The target is a bacterial plasmid stabilization protein: MAWQLAVDPSAQKQLRRFPQKDIERIRLGLQSLANNPFIGDMQKMKGEESIWRRRVGSYRIKYELYISERTVYVYEIKRRGSNTY

The starting binder is a nanobody, numbered sequentially along its chain: QVQLQESGGGLVQAGGSLRLSCAASGQTSSIEAMGWFRQAPGKEREFVALIFRSDGGTYYADSVQGRFTISRDNAETTVYLQMNSLKPEDTAVYYCAAIPKPPPGGRRQRLYWGQGTQVTVSS

The two are predicted to dock like this:
């Protein structure tokens, strides 16, 4: 069963500013994520916490899983290596 | 706070079977899914199988589909991984994982991990 995909408005705005070829790759990554959010990279963050992350080329998609609602909530799409504060 | 304790790892010949167990203790009411990841030497940790608390639905990695079966006890605090038709490629440290409900307003869904149990499949 495919998952519902929701993208935070701020992440949608960021996505629209990337080069068109990169937008197309990211959309394929988002579709793959909605098909199975458990397969892909997991990233350890500071403090030994794990967060859900999917790499698409030089971009990183960060998301949360609402398992009972079968919803993948994407809250950040950023280019790897950029300082985002 | 959730603690996970794996057991059942060991050495087995190719074609053989093993059953892993993972018992969860502590504040388990927030856990929405439990399952297994594995890590072979020199490789990244990869997904193996998950079972959902709400409906008992299961997910498997393609590489184990049809050979591994995840299940849970009636109290839903212990999960099992039945591993059949084992191949040398299944050799790895197997980690139990628990996926909690995301915290309110939070953007960091923390997973809980066990210490791992070694599975070695010899030819």

All structures and binding effects described here are computed predictions, not measurements.

Problem: The first trial makes the binder substitutions F52L+L111D, in CDR2 and CDR3. How does it compare with the parent, the best design so far?

Solution: The pair is predicted to be neutral, so the starting design remains the parent. Phe52 packs against target Trp3, Phe38, Ile67 and Arg70, while the smaller leucine reaches only Ile67. Asp111 trades packing on target Trp52 for a salt bridge with Lys44 and a hydrogen bond to Ser50. The pose shifts and binder Gln109 loses its hydrogen bonds, so gains and losses may cancel.

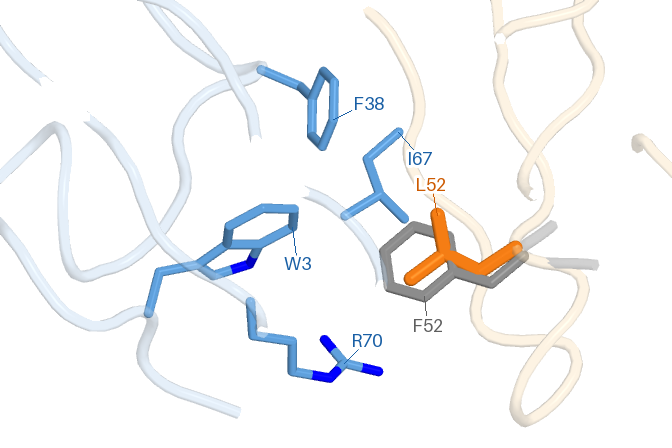
F52L near target Trp3, Phe38, Ile67 and Arg70, with the old side chain gray, the new one orange and target residues blue. In every panel, a dashed line is a polar contact in that particular model; the description keeps to bonds found in a majority of the models.

Problem: What follows from A33V+L50K, in CDR1 and CDR2?

Solution: A large loss is predicted, and the variant cannot be placed reliably. In the parent, Ala33 grazes target Ile67 and Leu50 rests on target Phe38. A charged lysine probably suits that nonpolar surface poorly, though valine may contribute.

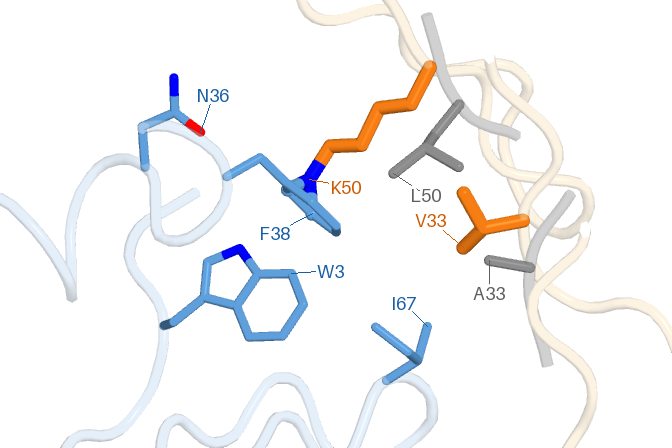
A33V+L50K near target Trp3, Asn36, Phe38 and Ile67.

Problem: How does E32L+P102F, in CDR1 and CDR3, fare?

Solution: No clear change in binding is predicted. The pose shifts, with residue 32 moving from target Ile67 to Ser68. Pro102 lies against target Tyr66, but phenylalanine finds no lasting partner, so its extra nonpolar surface appears unused.

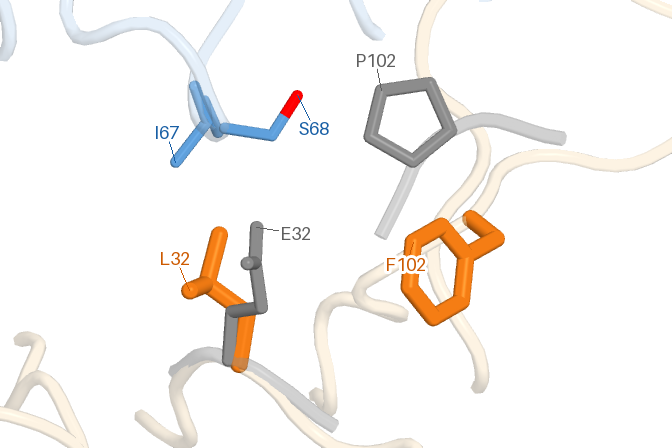
E32L+P102F near target Ile67 and Ser68, with the old binder overlaid on the new pose.

Problem: What is the effect of E32S+D55W, in CDR1 and CDR2?

Solution: This variant is expected to be a weaker binder, and its pose is uncertain. Serine offers less surface than Glu32 for packing on target Ile67, and tryptophan cannot reproduce Asp55's salt bridge with target Arg70. Either could matter.

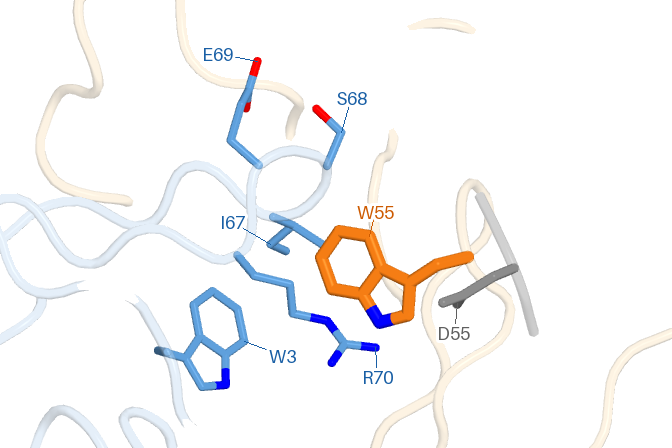
D55W, overlaid on the parent's pose, near target Trp3, Ile67 and Arg70.

Problem: What about D55F+L111P, in CDR2 and CDR3?

Solution: The pair is predicted to be strongly deleterious, and no dependable pose emerges. The charge that pairs with target Arg70 is again removed. Proline also replaces a leucine lying on target Trp52 and may distort the binder's backbone.

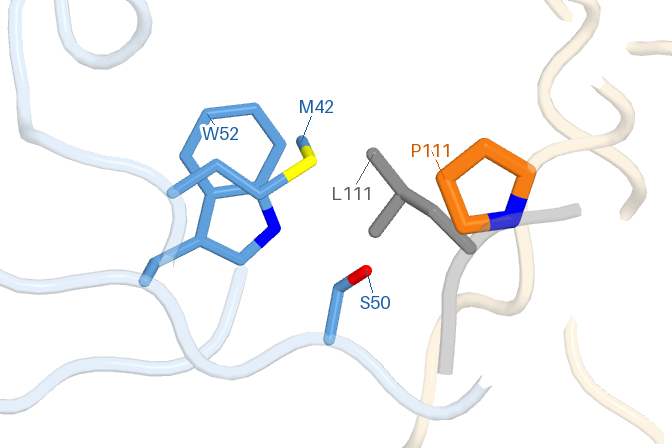
L111P near target Met42, Ser50 and Trp52.

Problem: How does E32Y+Y59Q, in CDR1 and CDR2, compare?

Solution: It is predicted to impair binding, leaving the pose unresolved. Binder Tyr59 hydrogen-bonds to target Trp3 and packs against Trp3 and Phe38, a flat contact that glutamine may imitate poorly. Tyr32 could also be too bulky beside target Ile67.

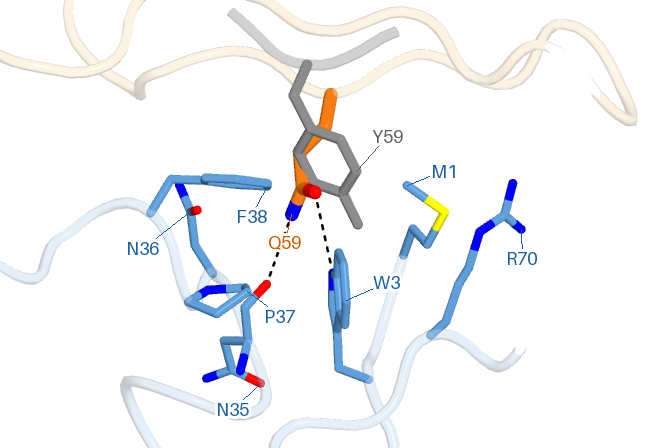
Y59Q near target Trp3, Asn36, Phe38 and Arg70.

Problem: What happens with E32Y+R110Y, in CDR1 and CDR3?

Solution: The result is a predicted loss, again without a trustworthy pose. Arg110 only brushes target Glu49 in the parent. Both losing E32Y variants put a large ring where Glu32 meets target Ile67, which casts suspicion on it without isolating it.

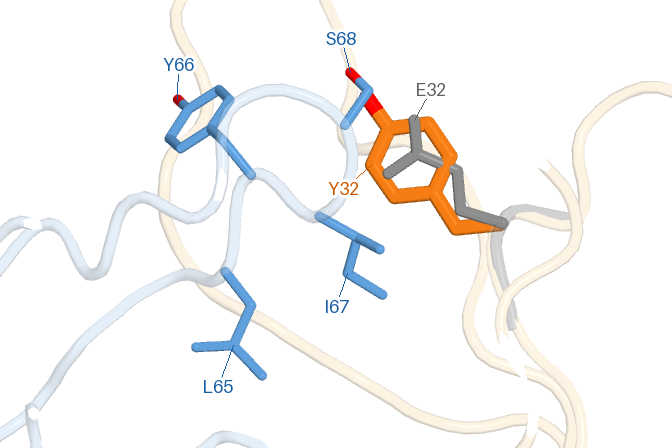
E32Y, overlaid on the parent's pose, near target Tyr66, Ile67 and Ser68.

Problem: How does Y59S+L111K, in CDR2 and CDR3, affect binding?

Solution: The combination is predicted to be neutral. Ser59 still touches target Phe38 but loses Trp3. Lys111 leaves target Trp52, packs on Met42 and Ser50, hydrogen-bonds to the Ser50 backbone and forms a salt bridge with Glu64. These additions may compensate for the missing tyrosine.

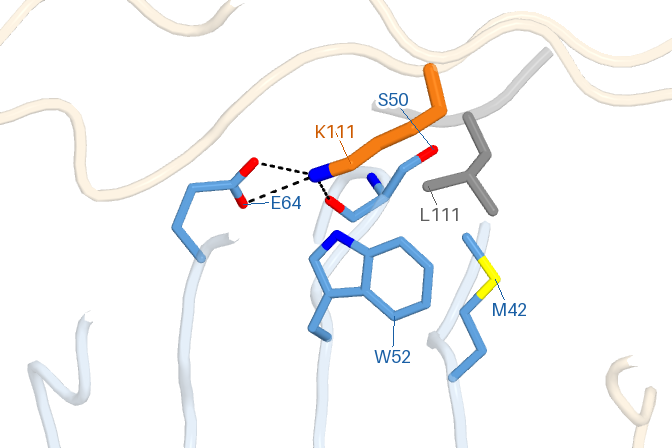
L111K near target Met42, Ser50, Trp52 and Glu64.

Problem: What does Y59F+Q109L, in CDR2 and CDR3, do?

Solution: Predicted binding is about unchanged. Phe59 loses target Trp3 but packs on Asn36 and Phe38. Leu109 gives up glutamine's hydrogen bonds to target Trp52 and the Leu65 backbone, instead packing on both residues and pairing its backbone with Ser50. Nonpolar contact apparently can stand in for those bonds.

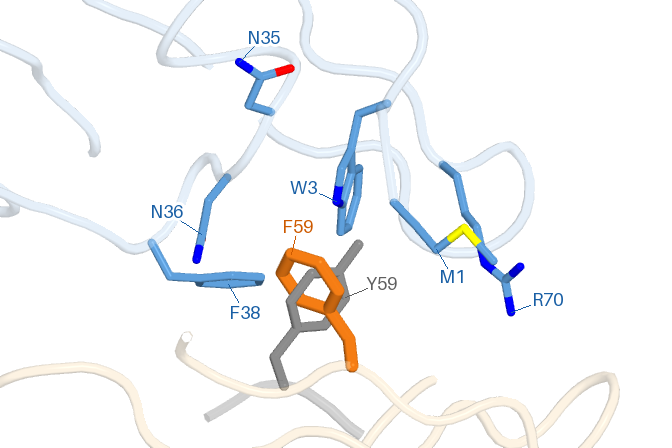
Y59F near target Trp3, Asn36 and Phe38.

Problem: What comes of E32L+F52L, in CDR1 and CDR2?

Solution: This variant is expected to be a stronger binder and becomes the parent. Leu32 keeps the contact with target Ile67, plausibly a better match for a nonpolar side chain than for glutamate. Leu52 retains target Phe38 and Arg70 but loses Trp3 and Ile67, while binder Gln109 gains a backbone bond with target Ser50. Each substitution appeared earlier in a neutral pair, so neither earns the credit alone.

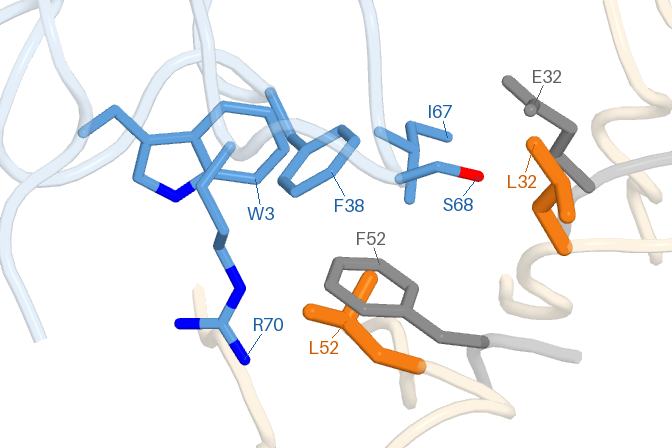
E32L+F52L near target Trp3, Phe38, Ile67 and Arg70.

Problem: How does R107K+Q109V, both in CDR3, compare with this parent?

Solution: It is predicted to be neutral. Lys107 packs on target Tyr66, giving up arginine's salt bridge with Asp8 and contacts with Glu64 and Tyr75. Val109 loses the bond to target Trp52 but keeps a backbone bond to Ser50. A new salt bridge between binder Arg108 and target Glu64 may offset the losses.

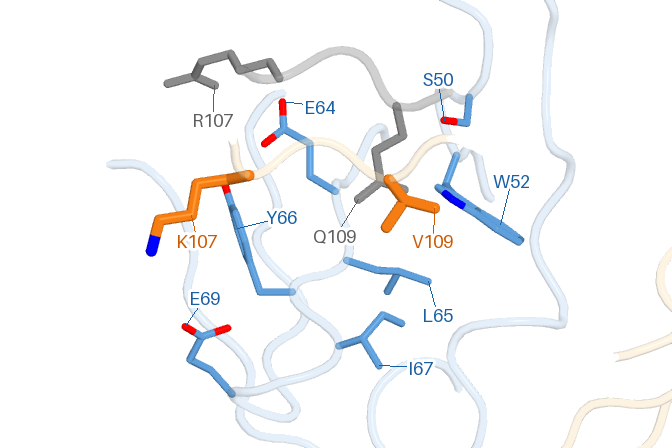
R107K+Q109V near target Ser50, Trp52, Glu64 and Tyr66.

Problem: What follows from Y59W+I99V, in CDR2 and CDR3?

Solution: The pair is predicted to impair binding. Trp59 preserves packing on target Trp3, Asn36 and Phe38 but lacks tyrosine's hydrogen bonds to Trp3 and Arg70. The shorter Val99 keeps target Ile67 and loses Phe38, as does binder Leu52. Fewer bonds and thinner packing may both contribute.

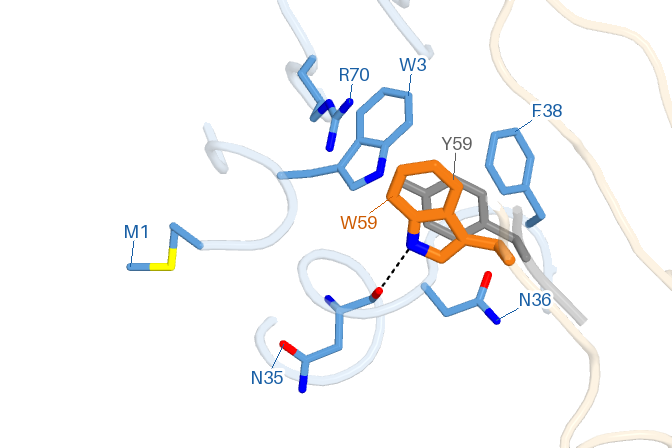
Y59W near target Trp3, Asn36, Phe38 and Arg70.

Problem: What is the effect of L52A+Y59D, both in CDR2?

Solution: The variant is expected to be a much weaker binder, with no reliable placement. Both original side chains cover target Phe38 and contact Arg70. Shrinking them together probably strips this patch of packing while bringing a charge near its aromatic rings.

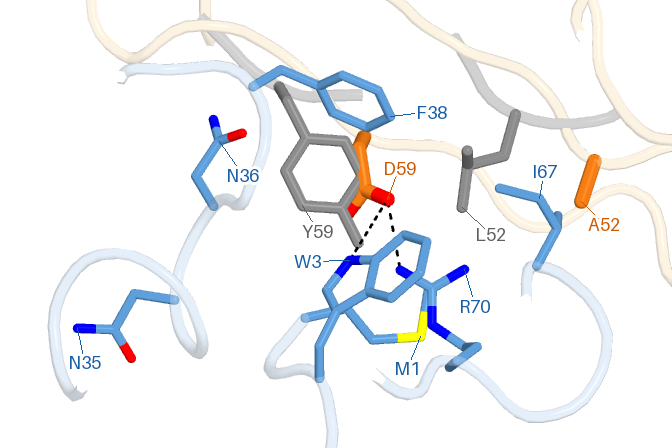
L52A+Y59D near target Trp3, Phe38 and Arg70.

Problem: How does S29F+Q109T, in CDR1 and CDR3, fare?

Solution: It brings a predicted gain, and both substitutions are carried forward. Thr109 keeps the backbone pairing with target Ser50 and the hydrogen bond to Trp52. It loses the bond to Leu65 but adds packing on Trp52 and a backbone bond to Glu64. Residue 29 has no stable target contact before or after, so threonine, a branched residue suited to strands, is the likelier but unproven cause.

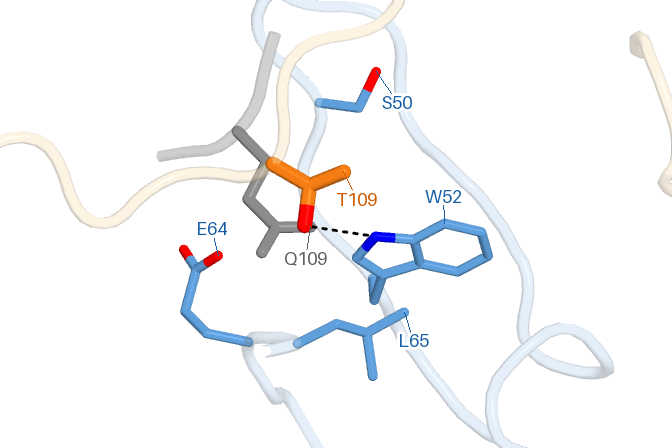
Q109T near target Ser50, Trp52, Glu64 and Leu65.

Problem: What happens with L32K+L50V, in CDR1 and CDR2?

Solution: No appreciable change is predicted. Lys32 still packs on target Ile67, presumably through its hydrocarbon stem, and Val50 still meets Phe38. Binder Leu52 gains packing on both, perhaps balancing Thr109's lost contacts with target Trp52.

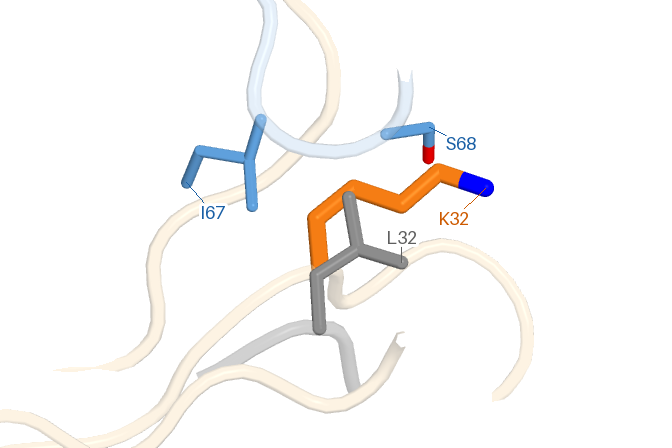
L32K near target Ile67 and Ser68.

Problem: What does G57P+Y59F, both in CDR2, do?

Solution: It is predicted to be deleterious. Phe59 keeps its packing but cannot hydrogen-bond to target Trp3, and binder Thr109 loses its bond to target Glu64. Pro57 just grazes target Arg70, where glycine makes no steady contact. Since Y59F was tolerated in another pair, proline's stiffening of the loop may be involved.

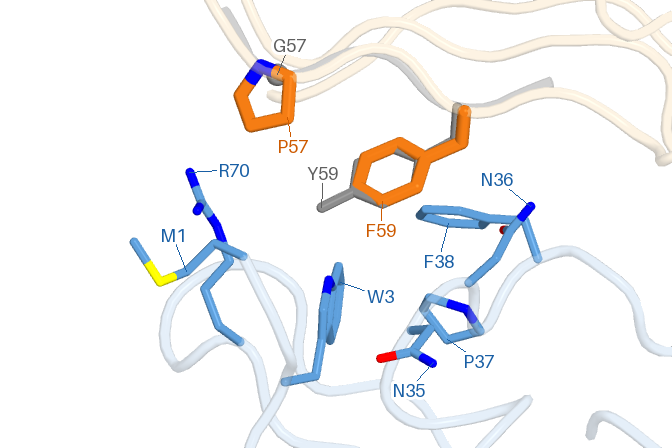
G57P+Y59F near target Trp3, Asn36, Phe38 and Arg70.

Problem: How does R107Y+Y112I, both in CDR3, compare?

Solution: The pair is predicted to be neutral. Residue 107 is only at the fringe of target Glu64, whether arginine or tyrosine. Ile112 loses tyrosine's packing on target Glu48, and binder Thr109 parts from target Trp52. The contacts do not explain why this costs so little.

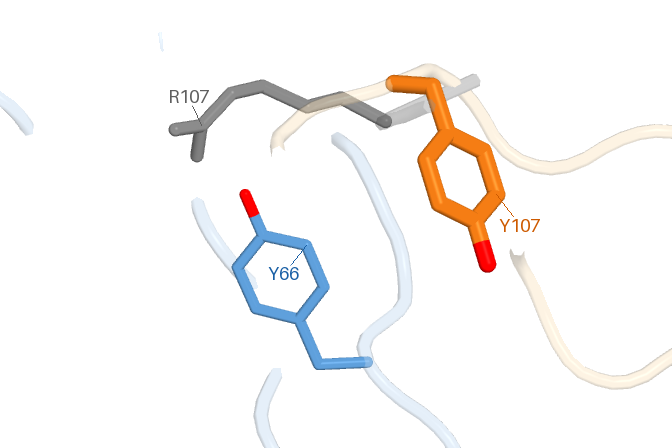
R107Y near target Tyr66.

Problem: What comes of A33F+L111F, in CDR1 and CDR3?

Solution: A loss is predicted. Phe33 newly packs on target Trp3, Phe38 and Ile67. Phe111 keeps target Met42 and adds Trp52, but loses leucine's backbone pairing with Glu48, while binder Thr109 loses its bonds to target Trp52 and Glu64. The added bulk may push CDR3 out of position.

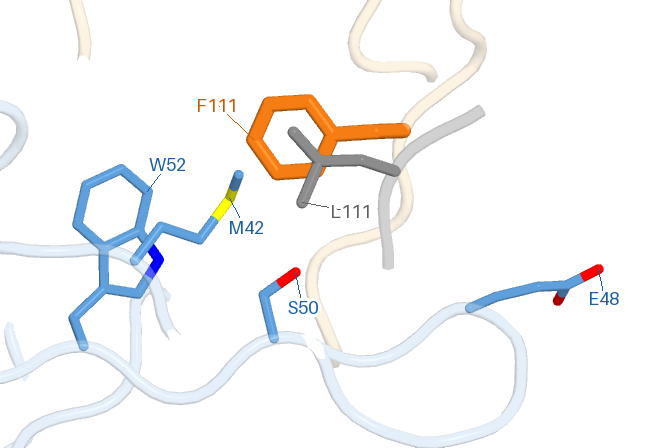
L111F near target Met42, Glu48, Ser50 and Trp52.

Problem: What is the effect of R110M+L111V, both in CDR3?

Solution: The pair is predicted to improve binding and is kept. Met110 packs on target Glu48 and Glu49 as arginine did, and Val111 preserves both the Met42 packing and the backbone pairing with Glu48. These unchanged contacts do not explain the gain, although valine's preference for extended backbones might help.

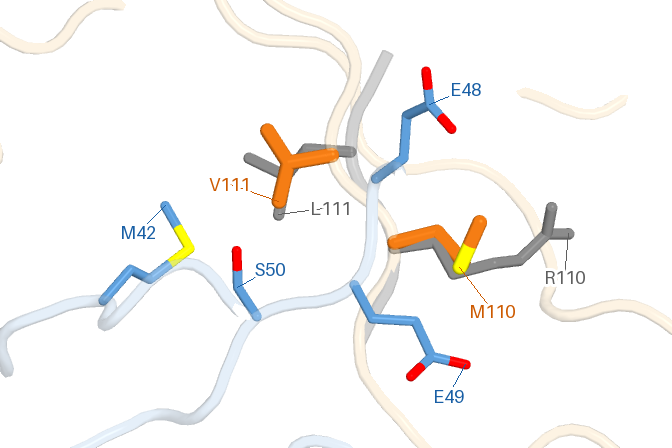
R110M+L111V near target Met42, Glu48, Glu49 and Ser50.

The best design carries S29F+E32L+F52L+Q109T+R110M+L111V and is expected to be a much stronger binder than the starting design, with moderate confidence in its modelled interface: QVQLQESGGGLVQAGGSLRLSCAASGQTFSILAMGWFRQAPGKEREFVALILRSDGGTYYADSVQGRFTISRDNAETTVYLQMNSLKPEDTAVYYCAAIPKPPPGGRRTMVYWGQGTQVTVSS

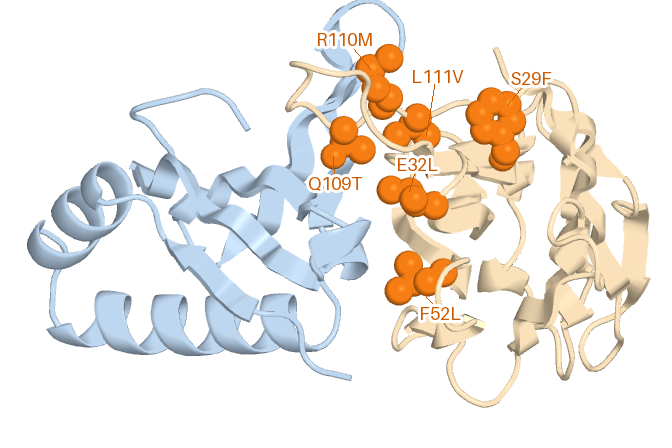
The final complex, with the target pale blue, the binder pale orange and the substituted side chains as orange spheres.

The predictions favor a binder that covers two regions of this target. One is the largely nonpolar surface of target Trp3, Phe38 and Ile67. It suits aliphatic side chains at binder positions 32, 50, 52 and 99, alongside binder Phe47. Tyrosine at binder position 59 supplies both packing and a hydrogen bond, and binder Asp55 pairs with neighboring target Arg70.

The other region runs along target Glu48 to Trp52 and includes Met42 and Glu64. Here the models favor CDR3 backbone pairing with compact, branched residues: binder Thr109 against target Ser50 and Trp52, and binder Val111 against target Glu48 and Met42. Binder Met110 packs between them on the target's glutamates, Arg108 forms a salt bridge with target Glu64, and framework Phe37 and Trp113 help cover target Met42.

Because substitutions were tested in pairs, the warnings are tentative. On the binder, the predictions disfavor replacing Asp55 with an aromatic residue, shrinking positions 52 and 59 together, and placing lysine at 50, tyrosine at 32, larger residues at 33, proline at 57, or proline or phenylalanine at 111. Added contact appears to be of little value when it disturbs CDR3's hydrogen bonds to the target.